# A nanobody against a PPC domain-containing protein

The target was a PPC domain-containing protein from the Terrabacteria group.

Target sequence: MRVSTTSAGKVVLVRFDPDEDLLVGLRGAVEAAGLRQAAIVSGVGSLRRFRAHVVGKPELPTVDKFFQGEGPYDILAVTGLVIASRVHAHITVANTERTLGGHLEEGCRVLTFAVVTLLELPEAEIAGWDSVGPLR

Starting nanobody, numbered sequentially rather than by an antibody scheme: EVQLVESGGGLVQPGRSLTLSCAASGFISDDYYMGWYRQAPGKQRELVAAIVGNIEIYADSVKGRFTISRDNAKNSIYLQMNSLRPEDTALYYCARGEYEEGGGLKKVWGQGTQVTVSS

Backbone model:
């Protein structure tokens, strides 16, 4: 197990308009705000379309199982990390029929609006922490 | 190894307009983050506007006055600057997002074009 301690940096709020892609927009916002390491701490809003992946088996090497849905979804959470300016996010959504979640993919299109909150971690030493397997 | 060349800077009176161009020596597409940044003397380089996919990002200080656009056929981005103010005086840079080994992003920078807004 590894532990890294950092102070909190700036808070970045990202407001999405209808029909914008969540992942494309998050990548753009991370680059525009100059974020190297950050936590993605919340997200609220709604989607007209949802796309994600999950792990497909309980053993290594695993596989990604992609899935998507059309229709309205409320965004319940967007959480994750920015590592070396790369977005690694998970999303949870719901409507009147189901709750779904997974690794955020391109294809999540905003319906009404979305707001995602990021917290900069300026001195965090977390390079490679989202790589598969043991850290060296 | 993409190279970015800015043009269109100059001396202009307050309230006037100016268009900056940035030509890339290599391929650009909707998938690339492209941005305009500026640096005034004694200040850090700051974002002015950026474009990625169909998403346009503006600094609060220029929103409503400046417009970014992209022409993929010409491998170029543009910055339309309206209602220019003396505080817009800066060296303006074009930038492209570039992936590093391991999937991180960094910026490739042009050399800059000077915009001076003065009476």
């Amino acid at each position: 197990m590894r532990v890294s301690t950092t102070s909190a940096g700036k808070v970045v709020l990202v407001r999405f308009d209808p029909d914008e892609d969540l992942l494309v927009g998050l990548r753009g916002a991370v680059e525009a705000a100059g974020l190297r390491q950050a936590a993605i701490v919340s997200g609220v809003g709604s989607l007209r379309r949802f796309r994600a992946h999950v792990v497909g088996k309980p053993e290594l090497p695993t596989v990604d199982k992609f899935f998507q849905g059309e229709g309205p979804y409320d965004i319940l959470a967007v959480t994750g990390l920015v590592i070396a300016s790369r977005v690694h996010a998970h999303i949870t959504v719901a409507n009147t029929e189901r709750t779904l979640g997974g690794h955020l993919e391109e294809g999540c299109r905003v319906l009404t609006f979305a707001v995602v909150t990021l917290l900069e971690l300026p001195e965090a030493e977390i390079a490679g922490w989202d790589s598969v397997g043991p850290l060296r | 190894e993409v190279q970015l060349v800015e043009s269109g800077g100059g001396l202009v009176q307050p309230g006037r307009s100016l268009t900056l161009s940035c030509a890339a020596s290599g391929f650009i597409s909707d998938d690339y983050y492209m941005g305009w940044y500026r640096q005034a003397p004694g200040k850090q380089r700051e974002l002015v506007a950026a474009i990625v996919g169909n998403i346009e990002i503006y600094a609060d200080s220029v929103k409503g006055r400046f417009t970014i656009s992209r022409d993929n056929a010409k491998n170029s981005i543009y910055l339309q600057m309206n209602s220019l103010r003396p505080e817009d005086t800066a060296l303006y840079y074009c930038a492209r997002g570039e992936y590093e080994e391991g999937g991180g992003l960094k910026k490739v920078w042009g050399q800059g074009t000077q915009v001076t807004v003065s009476s």

Every structure and binding outcome described here was computed, not measured.

## The CDR3 loop and the target helix

The first mutant, G102D in the nanobody's CDR3, was favored by the calculation. The glycine had made no consistent contact, whereas the aspartate lay against R86 on a target strand, though without a salt bridge. Elsewhere, binder Y37 gained a hydrogen bond and K107 a salt bridge to E31 on the target helix, and binder Y99 met target R27. Binder Y33 drew away from target G28 and A32, and binder I57 from A32. Replacing a flexible glycine may have helped the loop settle into this arrangement. The mutant became the current lead.

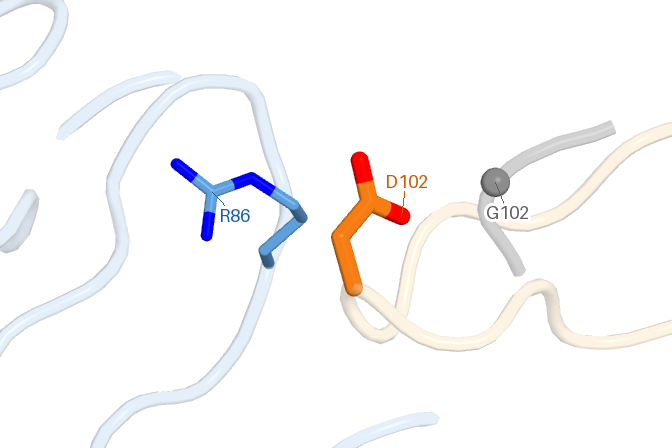
G102D beside target R86, with the old binder laid onto the new pose, the old residue in gray, the new one in orange and the target in blue. These views use one predicted model apiece and draw its polar contacts as dashes; the description keeps to bonds found in a majority of the models.

With Y33N in CDR1 and K107N in CDR3, computed binding went down sharply. Y33 had rested against target E31 while K107 paired with its charge, and the mutant could not be placed reliably on the target. Asparagine offers neither the ring's surface nor the lysine's reach and charge, so either loss could have been responsible. Both substitutions were dropped.

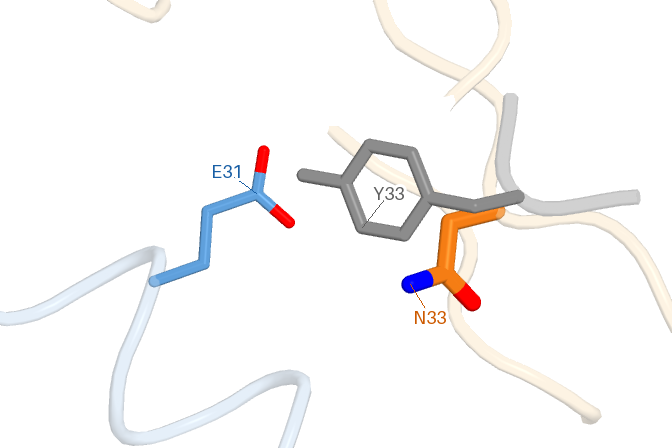
Y33N shown with target E31.

## Around target R109 and R86

Combining G53D in CDR2 with G104A in CDR3 was predicted to stabilize the complex. Position 53, previously without a steady partner, formed a salt bridge with R109 in a target loop. The new alanine sat against target R86, which the glycine had only grazed. A charge pair and a small added surface were both plausible gains, but this mutant could not separate them. Both entered the current lead.

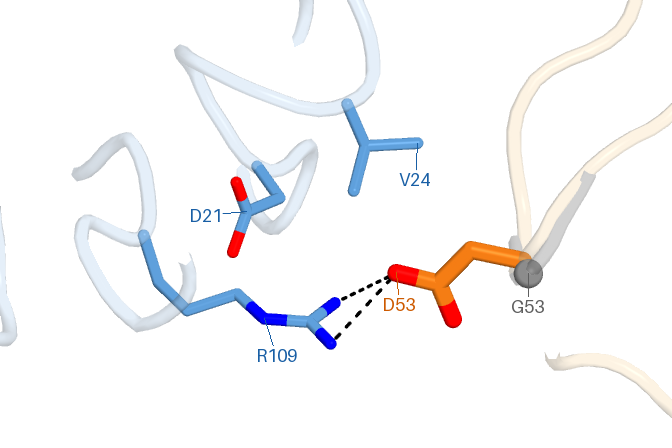
G53D with target D21, V24 and R109.

D102N left computed binding essentially unchanged. Like the aspartate, the asparagine lay against target R86 and kept a backbone hydrogen bond to it, while target E31 exchanged its contact with binder Y33 for one with L47. The negative charge at 102 therefore seemed dispensable, despite the nearby arginine. The current lead kept D102.

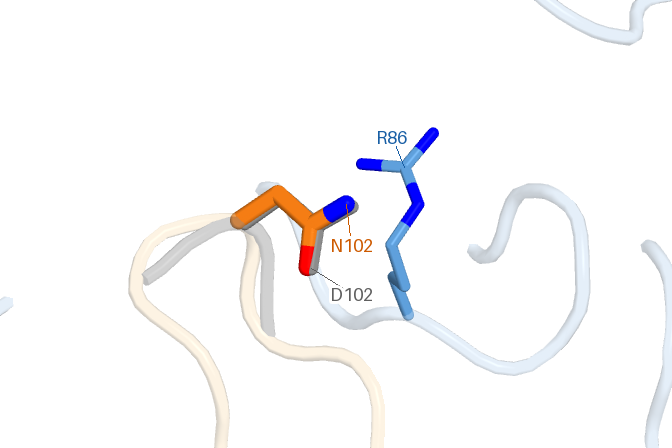
D102N next to target R86.

## CDR2 near target V24

I55W in CDR2 was strongly disfavored by the calculation. The isoleucine had fitted against target E20 and V24, where a loop leads into the helix, but with tryptophan no dependable bound arrangement emerged. The rigid indole was probably too large for a spot that accommodated a branched aliphatic side chain. I55 stayed.

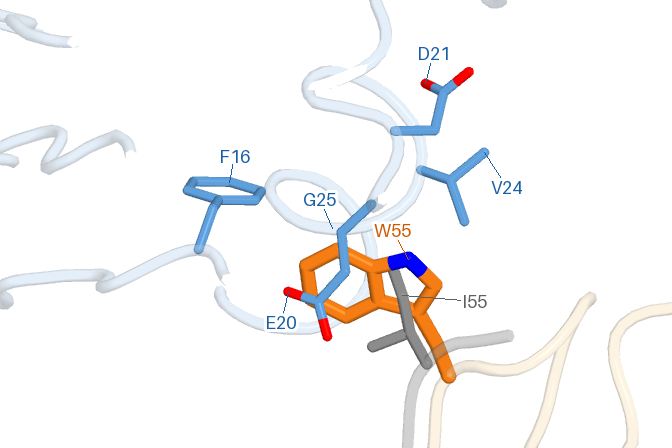
I55W among target F16, E20, D21, V24 and G25.

## CDR3 near target R27 and R86

G103D was predicted to destabilize the complex severely. The glycine had only brushed target R27 and R86. The aspartate formed a salt bridge with R27, and binder Y37 and L47 gained contact with target E31, so the contacts did not explain the result. The loop may need a backbone shape that glycine adopts easily, and G103 was retained.

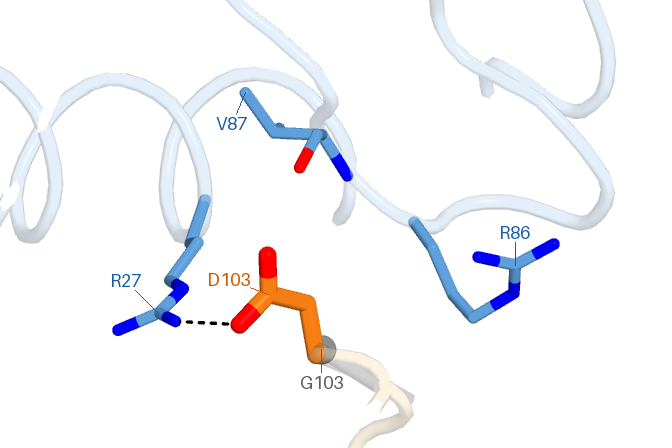
G103D with target R27, R86 and V87.

Next door, D102Y was expected to hurt. The aspartate's close contact and backbone hydrogen bond with target R86 gave way to a glancing touch from the tyrosine. Since asparagine had been tolerated, bulk was a likelier cause than loss of charge. The current lead was unchanged.

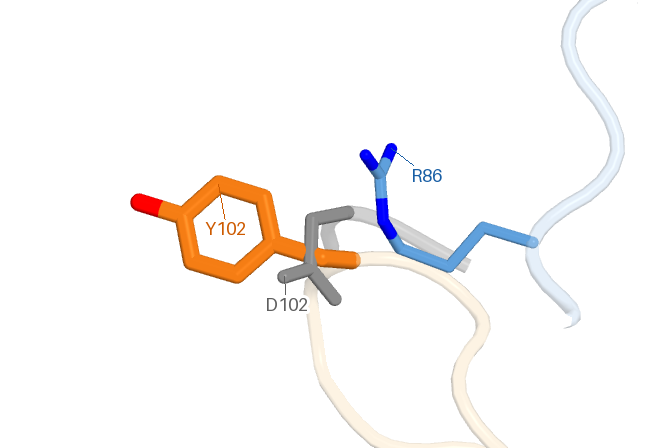
D102Y beside target R86.

## The helix face at target R27 and E31

G103E together with K107Y sent computed binding far down. The pair replaced the glycine near target R27 and R86 and removed the lysine that bridged to target E31, and no trustworthy complex was obtained. Both positions had appeared in poor mutants before, so a strained loop, a lost charge pair or both could have contributed. Neither substitution was kept.

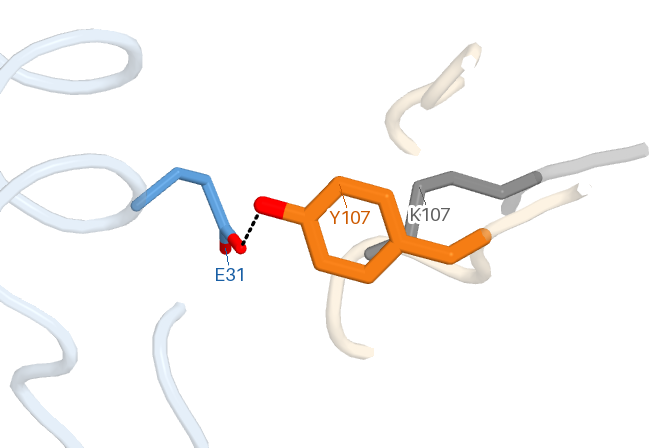
K107Y shown with target E31.

Y33F in CDR1 with L105Q in CDR3 was disfavored by the calculation. Phenylalanine preserved the ring's contact with target E31 and added one with G28, whereas glutamine hardly reached E31, against which the leucine had rested. A glutamate has a nonpolar stem that leucine can cover, which made L105Q the likelier cause, although it was not tested alone. The pair was set aside.

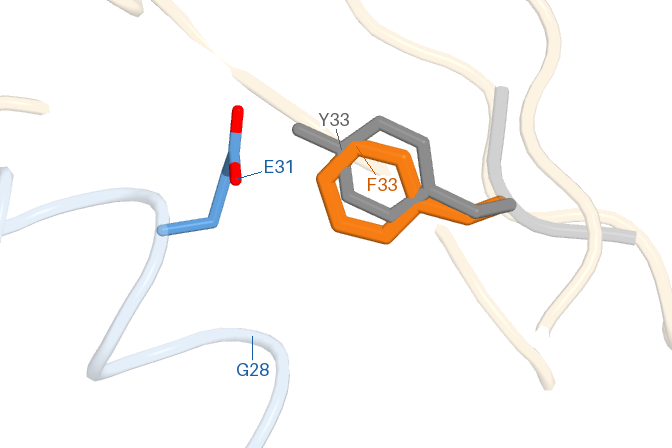
Y33F with target G28 and E31.

When E56I in CDR2 was paired with Y99W in CDR3, computed binding went up. Position 56 had no lasting contact with the target before or after, and the tryptophan lay against target R27 as the tyrosine had. An indole offers an arginine a broader aromatic face, which may have helped, but an indirect effect of I56 could not be excluded. Both were carried into the current lead.

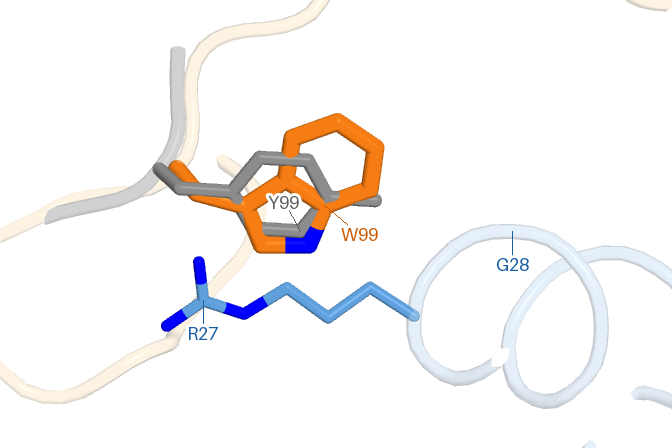
Y99W with target R27 and G28.

Y33F, this time alongside E100D in CDR3, was expected to help. The ring still leaned on target E31 without its hydroxyl, and neither acid at 100 engaged the target steadily, so the contacts left the gain unexplained. Phenylalanine was evidently acceptable at 33 in this setting, adding to the earlier suspicion of L105Q. This mutant became the current lead.

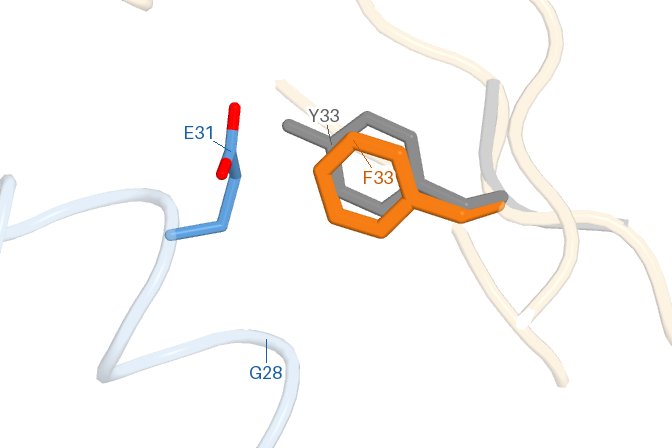
Y33F beside the target helix at G28 and E31.

## The target loop at D19 and E20, and the CDR3 side

I55T in CDR2 combined with D102A in CDR3 was predicted to destabilize the complex greatly. Threonine stayed against target E20 and hydrogen-bonded to it, but lost the isoleucine's contact with V24. Position 102 by now only skimmed target R86, as either aspartate or alanine. A polar bond may have been a poor trade for covering the valine, though an effect of D102A on the loop remained possible. Neither was adopted.

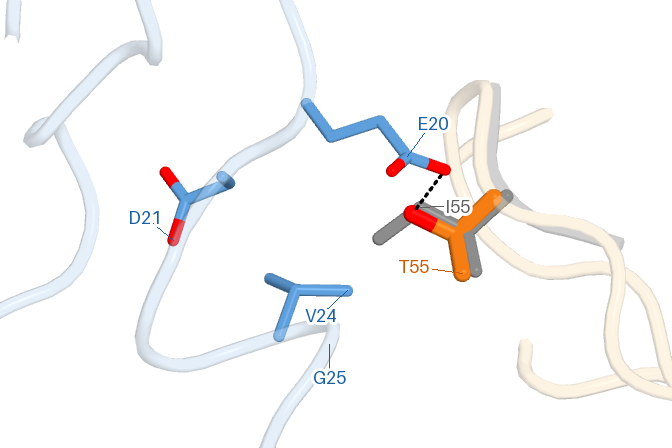
I55T with target E20, D21, V24 and G25.

With N54M in CDR2, computed binding went down. The asparagine had hydrogen-bonded to the backbone of target D19 while touching E20. Methionine touched both residues but could not supply that bond, suggesting that this acidic loop was better served by a polar partner than by more nonpolar surface. N54 remained.

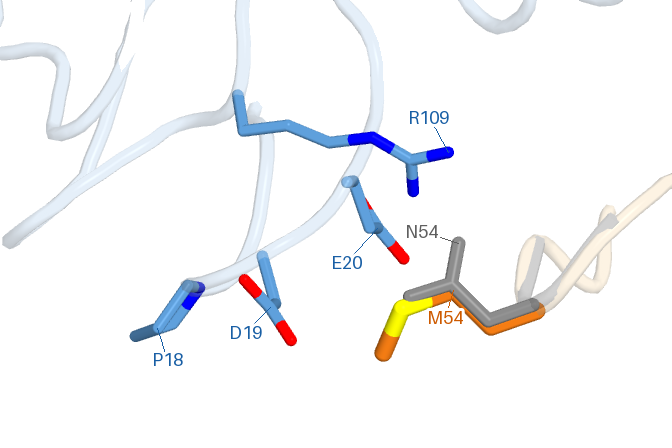
N54M with target P18, D19, E20 and R109.

The CDR3 pair A104D and L105A was expected to hurt badly. Aspartate turned the alanine's simple contact with target R86 into a salt bridge, but the shortened side chain at 105 almost lost touch with target E31. Binder Y37 also lost its hydrogen bond to E31, while binder F33 and I57 picked up target G28 and A32, respectively. The weakened hold on E31 seemed to outweigh those additions, and the current lead stood.

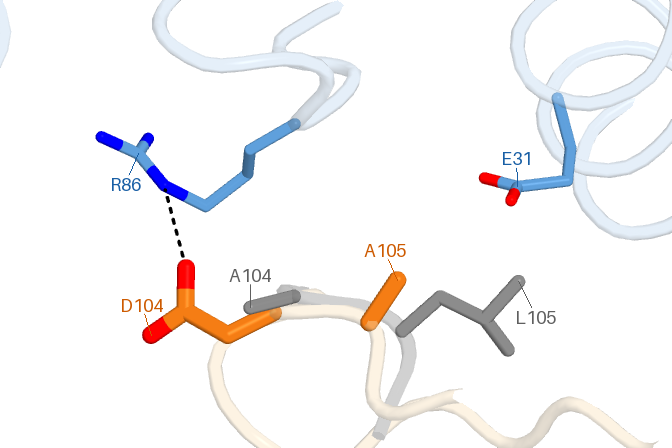
A104D and L105A with target E31 and R86.

N54K with K107H was disfavored by the calculation. The new lysine at 54 formed a salt bridge with target D19, giving up the asparagine's bond to that residue's backbone and its contact with E20. At 107, a hydrogen bond replaced the salt bridge to target E31, as might be expected of a shorter, mostly neutral histidine, and binder Y37 made added contact with E31. Either exchange could have been costly, and neither was kept.

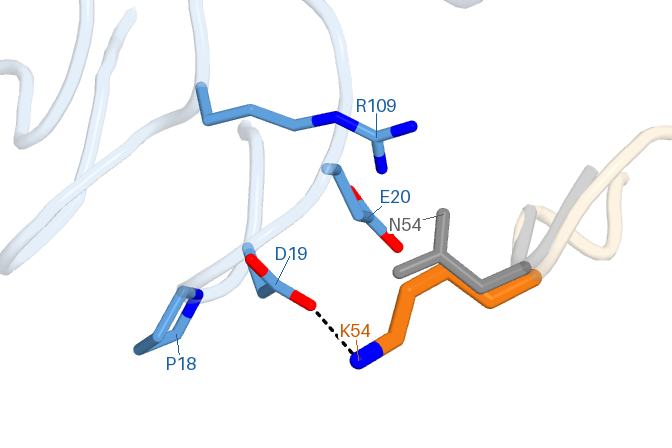
N54K with target P18, D19, E20 and R109.

After F33W in CDR1 and N54P in CDR2, computed binding fell steeply. Tryptophan kept the contact with target E31 and also reached G28. Proline still touched target E20, but the hydrogen bond to D19 vanished, as did the salt bridge between binder D53 and target R109. Proline has no hydrogen-bond donor and may have bent CDR2 out of position, although the larger ring at 33 could have shared the blame. Both were discarded.

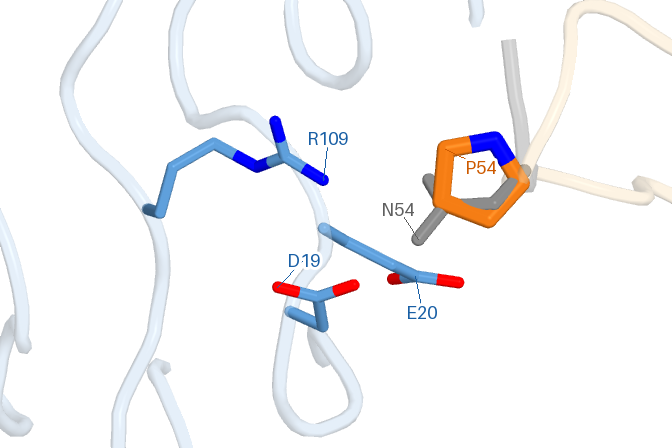
N54P with target D19, E20 and R109.

## The target arginines R109, R27 and R86

D53G and W99Y, both returns to starting residues, were strongly disfavored by the calculation. Glycine gave up the salt bridge to target R109, and neighboring binder N54 lost its contact with target E20, whereas tyrosine still lay against target R27. The visible losses pointed toward D53, but the smaller ring at 99 may also have mattered. The current lead kept D53 and W99.

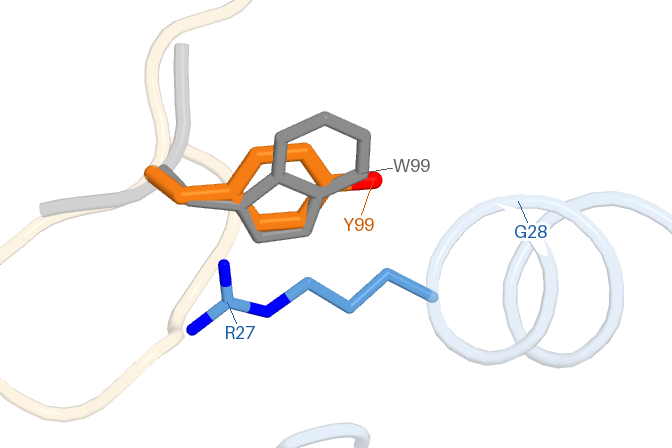
W99Y with target R27 and G28.

A104D alone was predicted to be about neutral. The aspartate kept the alanine's contact with target R86 and added a salt bridge, and binder Y37 gained contact with target E31. The new attraction may merely have repaid the cost of stripping water from the charges. This result also implicated L105A in the large loss seen when the two were combined. A104 was retained.

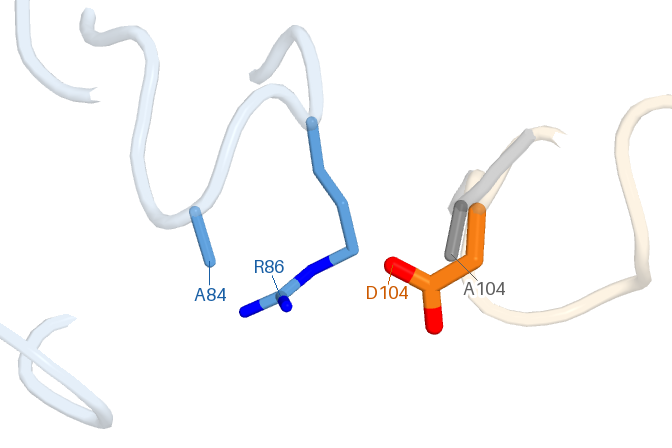
A104D with target A84 and R86.

## The whole interface

The best design carried Y33F, G53D, E56I, Y99W, E100D, G102D and G104A. Its computed binding was far better than that of the starting nanobody, and its interface was predicted with confidence.

Final sequence: EVQLVESGGGLVQPGRSLTLSCAASGFISDDYFMGWYRQAPGKQRELVAAIVDNIIIYADSVKGRFTISRDNAKNSIYLQMNSLRPEDTALYYCARGEWDEDGALKKVWGQGTQVTVSS

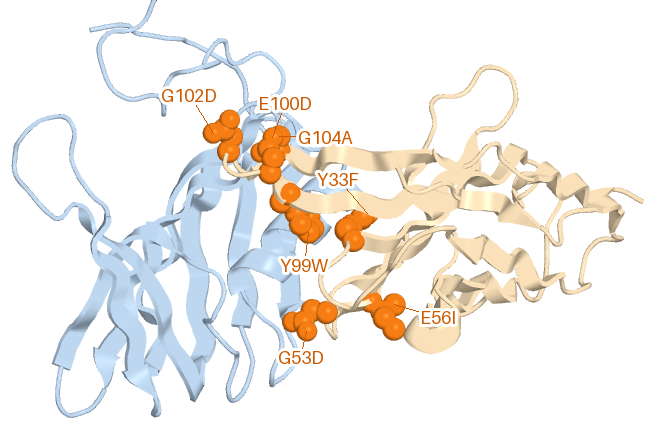
The final complex, with the target in pale blue, the binder in pale orange and the side chains that differ from the start as orange spheres.

The predictions favored a binder that surrounded target E31 with both polar and nonpolar partners: lysine at 107 for a salt bridge, framework Y37 for a hydrogen bond, and leucine at 105 and a ring such as phenylalanine at 33 for close contact. Along the same helix, the favored design covered target V24 with V52 and I55, target G28 with I57, and target A32 with L47. It also laid an aromatic side chain, W99, against target R27.

At the target loops, the predictions favored aspartate at binder position 53, facing R109, and asparagine at 54, bonding to the D19 backbone. Near target R86 they favored a compact CDR3, with aspartate or asparagine at 102, glycine at 103, and alanine or aspartate at 104.

They disfavored large rings at 55 or 102, acids at 103, and every mutant that replaced N54, I55, L105 or K107, although many of those substitutions were tested only in pairs. An extra salt bridge was no guarantee of better computed binding, particularly when it came at the expense of G103 or an existing hydrogen bond.